# An Antibody Fv Against a Rhodanese Domain: Reading an Interface Swap by Swap

Target, a rhodanese domain-containing protein from an unclassified Bacteroidota: MIYDKIITPLQLKKKIANEDELFIIDTRENTSFLKPIDSAIRLPASKIMEKLDTLPKEKPIILYCSHGVDSFFLMNILITEYGYTDVYSLKSGLEGWHKFIEKGAQ

Starting antibody, heavy-chain then light-chain variable domain: VH: EVQLVESGGGLVQPGGSLRLSCAASGYTEDTKFSHWVRQAPGKGLEWIGGINEIKGKPIFSPKFKGRFTISADTSKNTAYLQMNSLRAEDTAVYYCARVLFEELQIYWGQGTLVTVSS VL: DIQMTQSPSSLSASVGDRVTITCRASSSEKLPLYHWYQQKPGKAPKLLIYSAKLLNSGVPSRFSGSRSGTDFTLTISSLQPEDFATYYCQQIYFFSKTATFGQGTKVEIK

Computed backbone of the complex, before any changes:
Amino acid sequence: MIYDKIITPLQLKKKIANEDELFIIDTRENTSFLKPIDSAIRLPASKIMEKLDTLPKEKPIILYCSHGVDSFFLMNILITEYGYTDVYSLKSGLEGWHKFIEKGAQ
Amino acid sequence: EVQLVESGGGLVQPGGSLRLSCAASGYTEDTKFSHWVRQAPGKGLEWIGGINEIKGKPIFSPKFKGRFTISADTSKNTAYLQMNSLRAEDTAVYYCARVLFEELQIYWGQGTLVTVSS
Amino acid sequence: DIQMTQSPSSLSASVGDRVTITCRASSSEKLPLYHWYQQKPGKAPKLLIYSAKLLNSGVPSRFSGSRSGTDFTLTISSLQPEDFATYYCQQIYFFSKTATFGQGTKVEIK
Repeated sequence: MIYDKIITPLQLKKKIANEDELFIIDTRENTSFLKPIDSAIRLPASKIMEKLDTLPKEKPIILYCSHGVDSFFLMNILITEYGYTDVYSLKSGLEGWHKFIEKGAQ
Repeated sequence: EVQLVESGGGLVQPGGSLRLSCAASGYTEDTKFSHWVRQAPGKGLEWIGGINEIKGKPIFSPKFKGRFTISADTSKNTAYLQMNSLRAEDTAVYYCARVLFEELQIYWGQGTLVTVSS
Repeated sequence: DIQMTQSPSSLSASVGDRVTITCRASSSEKLPLYHWYQQKPGKAPKLLIYSAKLLNSGVPSRFSGSRSGTDFTLTISSLQPEDFATYYCQQIYFFSKTATFGQGTKVEIK
């Protein structure tokens, strides 16, 4: 069940292409030198708890960080402690996303 | 599957130094953290510290800061625990553990015994 | 620093008994990471429960975890012979990634 919530870059690309109501959240605490995913909203993990009431519970939420570690744990906390059911974490984070996009461009 | 092989344990005199290694085998493209945990004979588990192997920044339990250092060599897929100024109370089985996040997978080594004795 | 108080330190139980082990964190966290481990003599620890409530793959359904505030409970609904072991809770701080184990609970056959 929880492992079905870890999505690959390919799965995310498909969701972006097919969905109008996808919420992609950049949870990085500090701006990296990596460009965020297009249409992502930046909401650092340290601030996300203050803003929980602003997040939709009925729409898919995609969390990502630089490498997928923090976003995975944040996803688990949202599911187990705050009642979210449609939240996902991007496998390998933003680094994985950029590798995927670069491979597809070649 | 990922396997962890710990090495570098053994008998050492008080005041001595020892470096433990934790080598991983298998495919490991996922982000991972390496942790060191010890267990003195007949005692509970004690977390020493860890390192994000990609970012290279170690963290420590306050108890071990200063005497122990943690590092990683990503080209060898290996984490290290450097122990200095060893004392008899450092006698323990030392475990490494690695957390891989493709599917929450925590791998533990078999443990390596460090004995600090005259 | 968060201190983990685990109770009881040991217990004796029979096969088929319901067993409850509790850990208490000294302070609450908005981003709590709580795990439960089983350790048999001479073996490395084995993850049972992660994120307080989530059962690790391959762990029997008789194991469950719960949380109420700073209290975290591991329950074995019907103790089996292979469950005689020492159990440890662990908390990890989300931002610092530091961790702390409870003192352990030894579950012995009556």

Residues were numbered sequentially along each chain as shown. The antibody sat on a largely greasy patch of the target's helices, where I2, Y3, V69, F72, F73, L74, I77 and Y82 lay among polar and charged residues such as D70, N76, T80 and E81. The loops added I6, E29, G68 and K91. At the outset, heavy-chain CDR3 covered Y3, V69, F72 and F73, while the light chain held the rest, with K97 paired to the target's D70 and R67 to its E81.

Every structure and every ranking described here came from computation, not from the bench. Each mutant was compared with the incumbent, the best design so far.

## Light-chain CDR1 and CDR3 on the helices

The first mutant combined three light-chain swaps: P32N in CDR1, Y50F in the framework beside CDR2, and F94L in CDR3. Its predicted affinity was about level with the starting design, which remained the incumbent. P32 had rested on the target's I77, and N32 made only glancing contact there. F50 lay against I2, while L94 gave up A45 but stayed against D70 and L74 and reached F73. Leucine is still greasy, which may be why the swap at 94 was tolerated.

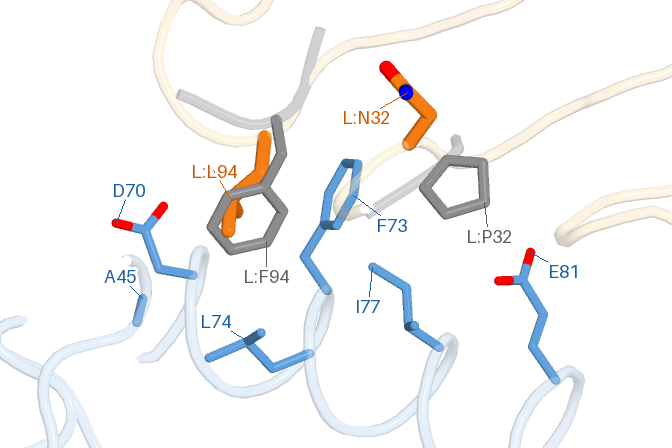
Light-chain F94L and P32N beside target residues A45, D70, F73, L74, I77 and E81, with the old side chains in gray, the new ones in orange and the target's residues in blue. Only one of the repeated predictions is pictured each time, with dashes for its possible hydrogen bonds; the text counts only contacts that most of the models share.

## Where the two chains meet the helices

Next came heavy-chain L104F in CDR3 with light-chain Y50K and F94N. Computed binding went down sharply, and the incumbent stayed. L104 had covered the target's Y3 and F72, and F94 had filled a space between A45, D70 and L74. The model settled on no dependable placement for the mutant, so its new contacts are unknown. One plausible cause was the exchange of aromatic rings for a charged and a polar side chain on the light chain, though the three swaps were never separated.

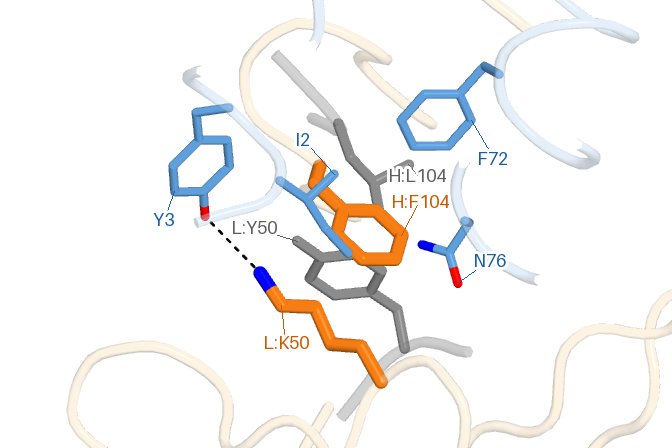
Heavy-chain L104F and light-chain Y50K near target residues I2, Y3, F72 and N76.

Another mutant joined heavy-chain I54Y in CDR2 to light-chain L31N in CDR1 and Y50F. It ranked far worse, again without a reliable pose, and was set aside. I54 had only brushed the target's H67, but L31 had lain against M49 and I77. Polar asparagine probably suited those two greasy neighbors less well. Y50F had already appeared in a mutant that held level, so it was a less likely culprit.

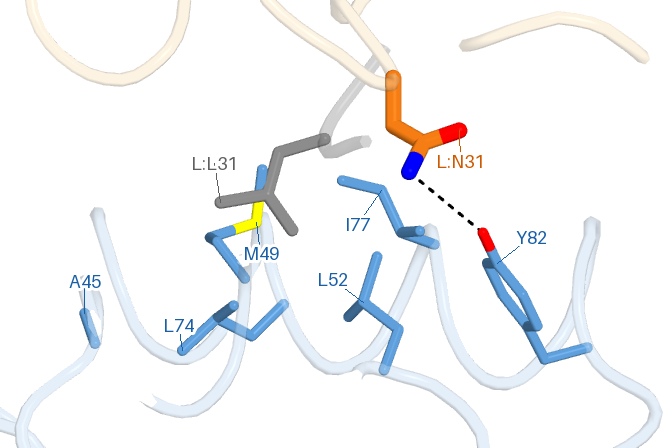
Light-chain L31N near target residues A45, M49, L52, L74, I77 and Y82.

Heavy-chain E103W in CDR3 was then tried with light-chain S51Q in CDR2 and F94I in CDR3. The modelled interface deteriorated badly, and the incumbent was kept. E103 had lightly met the target's Y3, S51 had lightly met N76 and T80, and F94 had its usual place by A45, D70 and L74. With no trustworthy pose, the contacts could not say which swap did the harm.

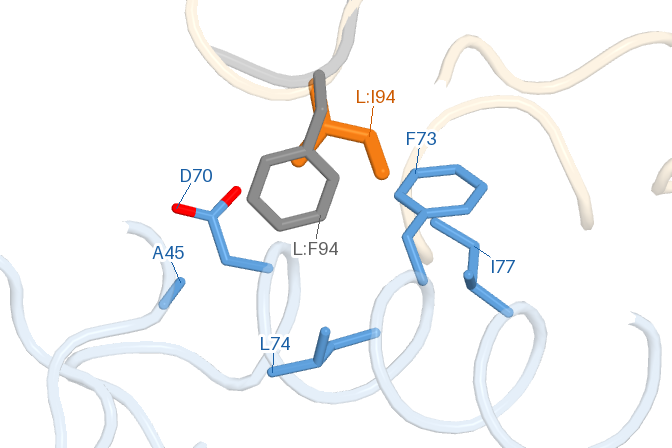
Light-chain F94I, laid onto the earlier design's pose, near target residues A45, D70, F73, L74 and I77.

The following mutant changed only the heavy chain: D30N in CDR1, I54L in CDR2 and L104Y in CDR3. Predicted binding was essentially unchanged, so the incumbent stood. Position 30 had no steady partner before or after, and L54 still only grazed H67. Y104 left the target's Y3 but kept F72 and added F73. An aromatic ring could plausibly replace leucine against those phenylalanines.

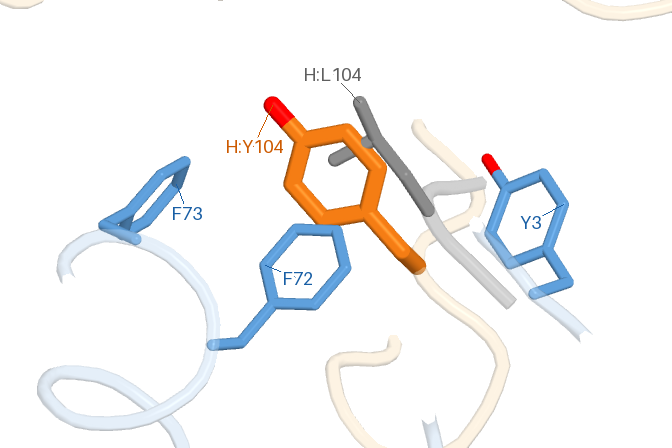
Heavy-chain L104Y near target residues Y3, F72 and F73.

## The tip of heavy-chain CDR3

Heavy-chain L100P and F101Y, both in CDR3, were paired with light-chain P32A. Predicted affinity was higher, and this mutant became the incumbent. P100, like L100, had no steady contact. F101 had lain on the target's V69 and F73, whereas Y101 rested on H67, V69 and S92. Nearby, heavy-chain E102 gained G68 and a side-chain hydrogen bond to the backbone of S92. A32 touched I77 only lightly. Tyrosine's mix of ring and hydroxyl may have suited this partly polar spot, but the swaps were not tested apart.

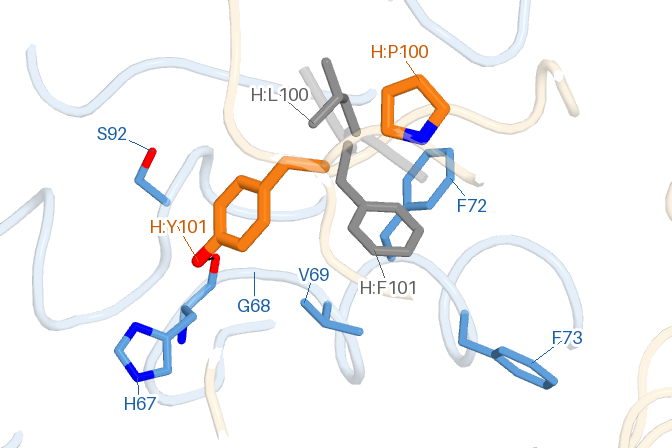
Heavy-chain F101Y and L100P near target residues H67, G68, V69, F72, F73 and S92.

On that new background, heavy-chain Y101S was combined with light-chain F94L and K97V. Predicted binding was weaker, and the incumbent was retained. S101 kept only a faint contact with the target's V69, and L94 lost A45. K97 had formed a salt bridge with D70, and V97 had no steady contact at all. Losing that charge pairing was a likely part of the cost, since valine carries no charge.

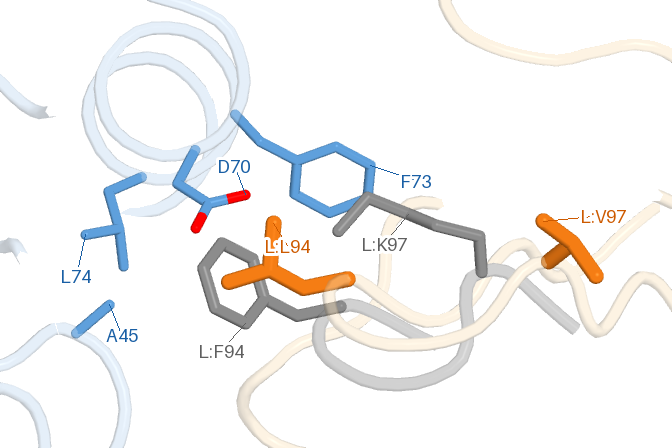
Light-chain F94L and K97V near target residues A45, D70, F73 and L74.

Y101S returned in the next mutant, this time with light-chain S51R. Computed binding fell steeply, and the incumbent held its place. S51 had made a hydrogen bond to the target's N76 and lain against T80. No dependable pose emerged for the mutant. Arginine is far larger than serine and charged, so it may have been hard to fit at 51.

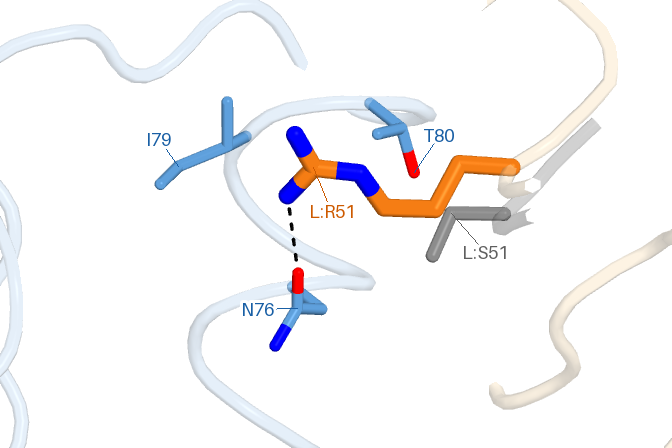
Light-chain S51R near target residues N76, I79 and T80.

Heavy-chain E29D in CDR1 and E102R in CDR3 were tried alongside light-chain S51I. This mutant ranked much worse and was not carried forward. E29 had no steady contact, but E102 had sat against the target's G68 and K91 and hydrogen-bonded to the backbone of S92. The pose was again unreliable. Arginine at 102 would have set a positive charge near K91, a plausible source of repulsion.

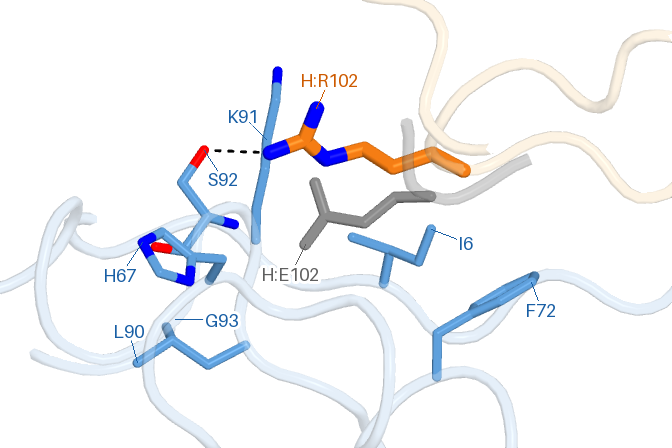
Heavy-chain E102R near target residues I6, H67, F72, L90, K91, S92 and G93.

## Light-chain CDR1 and CDR2 around N76 and T80

Heavy-chain E103K was joined by light-chain L33F in CDR1 and K53Q in CDR2. The modelled interface became far poorer, leaving the incumbent in place. E103 had met the target's Y3, L33 had nestled among F73, N76 and I77, and the K53 side chain had hydrogen-bonded to the backbone of T80. None of the new contacts could be modelled with confidence. The larger phenylalanine may have crowded position 33.

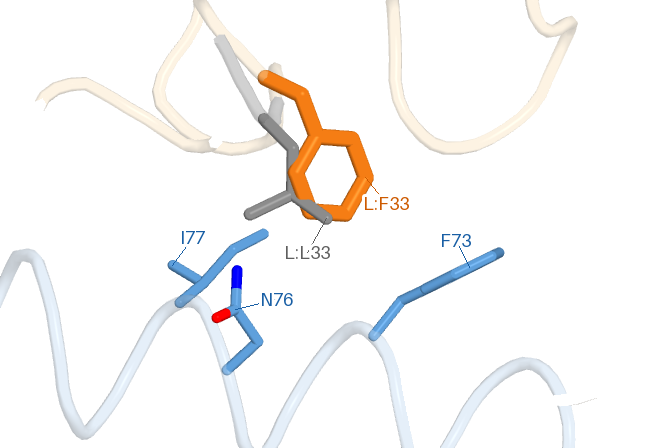
Light-chain L33F near target residues F73, N76 and I77.

Heavy-chain Q105Y was then set beside light-chain Y50T and S51D. Predicted affinity was much lower, and the incumbent survived. Q105 had only skimmed the target's Y3, Y50 had covered I2, and S51 had its hydrogen bond to N76. The mutant's pose was not dependable. Threonine lacks the ring that had covered I2, which may have contributed.

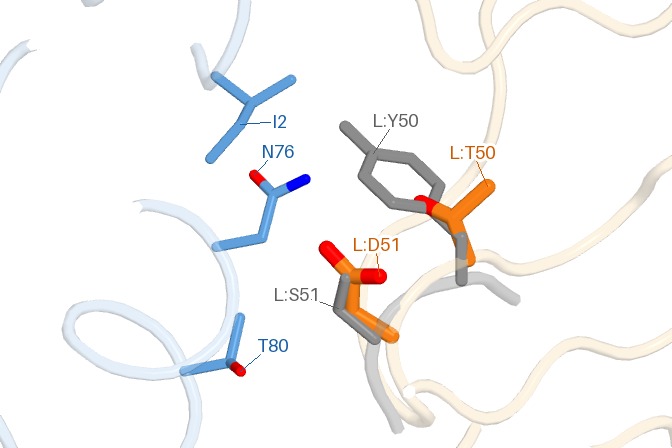
Light-chain S51D and Y50T near target residues I2, N76 and T80.

A gentler set followed: heavy-chain L104I with light-chain L33A and S51T. It ranked worse, and the incumbent remained. I104 kept its backbone hydrogen bond to the target's Y3 and its contact with F72 but lost I2 and N76. A33 kept F73 alone, and T51 still lay against N76 and T80 without the hydrogen bond. Alanine's small size probably explains the lost contacts at 33.

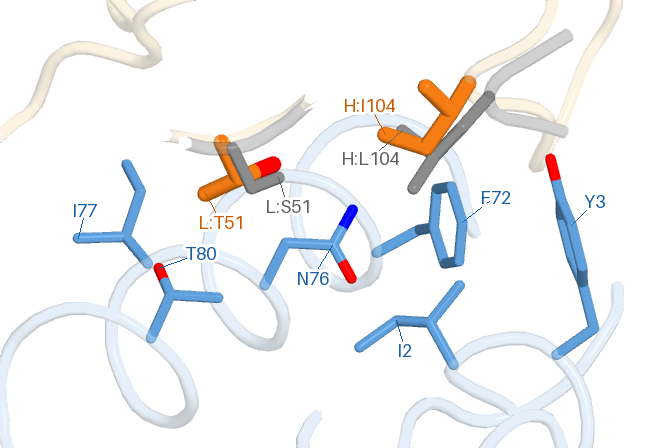
Heavy-chain L104I and light-chain S51T near target residues I2, Y3, F72, N76, I77 and T80.

## The middle of heavy-chain CDR3 and the light-chain edge

Two neighboring heavy-chain swaps came next, E102Y and E103V. Predicted binding was stronger, and the mutant became the incumbent. The contacts do not explain why. E102 had met the target's G68, K91 and S92, yet Y102 had no steady partner. E103 had rested on Y3, and V103 only brushed F73. Elsewhere, light-chain L54 regained I2, while heavy-chain Y101 lost H67.

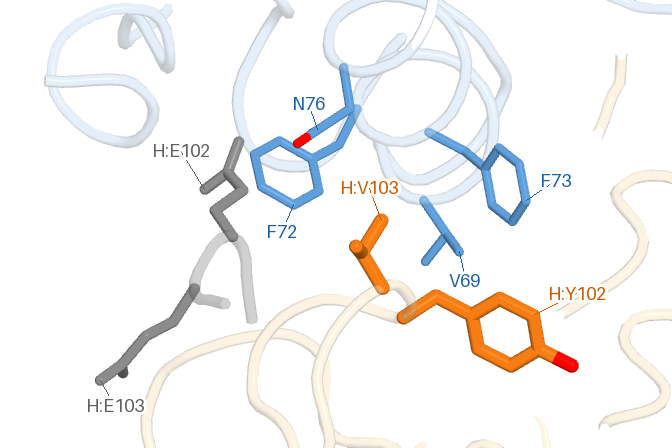
Heavy-chain E102Y and E103V, with the old binder laid onto the new pose, near target residues V69, F72, F73 and N76.

Heavy-chain Y101N was then combined with light-chain L33W and Y50I. Computed binding dropped heavily, and the incumbent was kept. N101 lay on the target's V69, and W33 kept F73 and I77 but lost N76. I50 had no steady contact, and light-chain L54 also came away from I2. Leaving I2 uncovered was a plausible weakness, since Y50 had sheltered it with a ring.

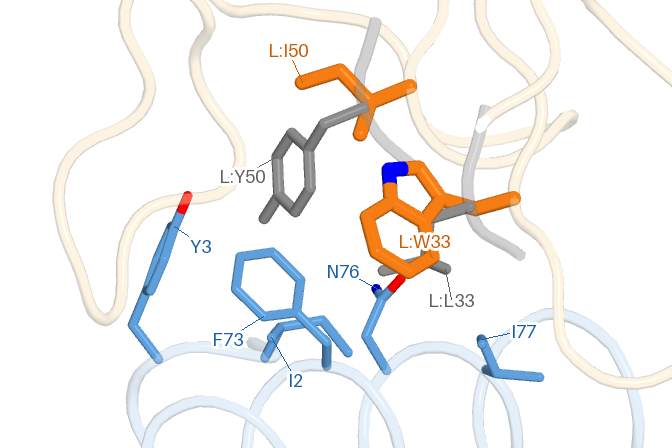
Light-chain L33W and Y50I near target residues I2, Y3, F73, N76 and I77.

Heavy-chain Y102W was grouped with light-chain A52T in CDR2 and I92V in CDR3. Predicted affinity rose, and this mutant became the incumbent. W102 grazed the target's V69, and V92 kept the contact I92 had made with F73. T52 formed a hydrogen bond to E81, which A52 had merely touched, while light-chain R67 lost its contact there. Threonine's hydroxyl offered E81 a polar partner, a possible but unproven reason for the gain.

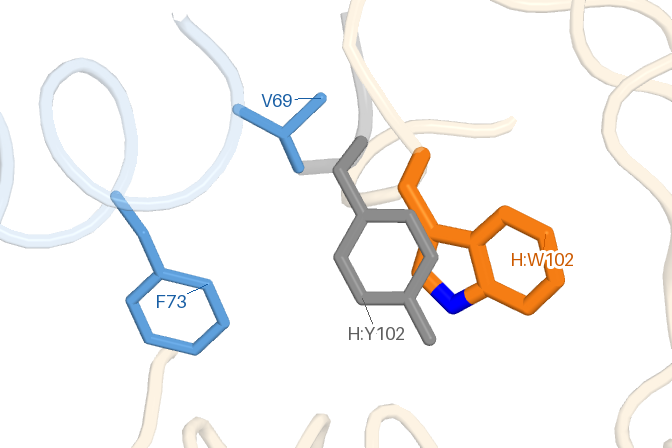
Heavy-chain Y102W near target residues V69 and F73.

## The finished interface

That last mutant was the best design overall, and its predicted binding was far stronger than that of the starting antibody.

Final antibody, heavy-chain then light-chain variable domain: VH: EVQLVESGGGLVQPGGSLRLSCAASGYTEDTKFSHWVRQAPGKGLEWIGGINEIKGKPIFSPKFKGRFTISADTSKNTAYLQMNSLRAEDTAVYYCARVPYWVLQIYWGQGTLVTVSS VL: DIQMTQSPSSLSASVGDRVTITCRASSSEKLALYHWYQQKPGKAPKLLIYSTKLLNSGVPSRFSGSRSGTDFTLTISSLQPEDFATYYCQQVYFFSKTATFGQGTKVEIK

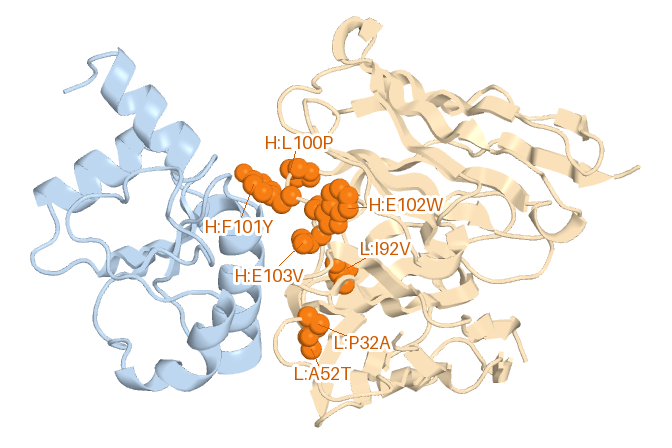
The whole final complex, with the target in pale blue, the binder in pale orange and the side chains that differ from the start as orange spheres.

## What this target wants from a binder

The predictions favored a greasy light-chain surface with a few well-placed polar contacts. L33 suited the space between the target's F73, N76 and I77; alanine, phenylalanine and tryptophan there all appeared in losing mutants. Position 50 seemed to want an aromatic ring over I2, and position 94 a phenylalanine among A45, D70, F73 and L74, although leucine held level once. L31 against M49 was also best left greasy.

Among the polar positions, K97 was worth keeping opposite D70, K53 at the backbone of T80, and small S51 beside N76. Every replacement of S51 came in a mutant that lost, though never alone. T52 looked useful facing E81.

On the heavy chain, Y101 was favored over serine or asparagine, and in the final model it lay against Y3, I6 and F72. V103 met F72 and F73, and D30 paired with K91. Position 102 accepted tyrosine and then tryptophan in improving mutants, for reasons the contacts left unclear.

The predictions advised against polar or charged side chains on the greasy patch, added positive charge near K91, and bulk at light-chain 33 or 51. Since nearly every swap arrived in company, these are leanings to be tested one at a time, not settled rules.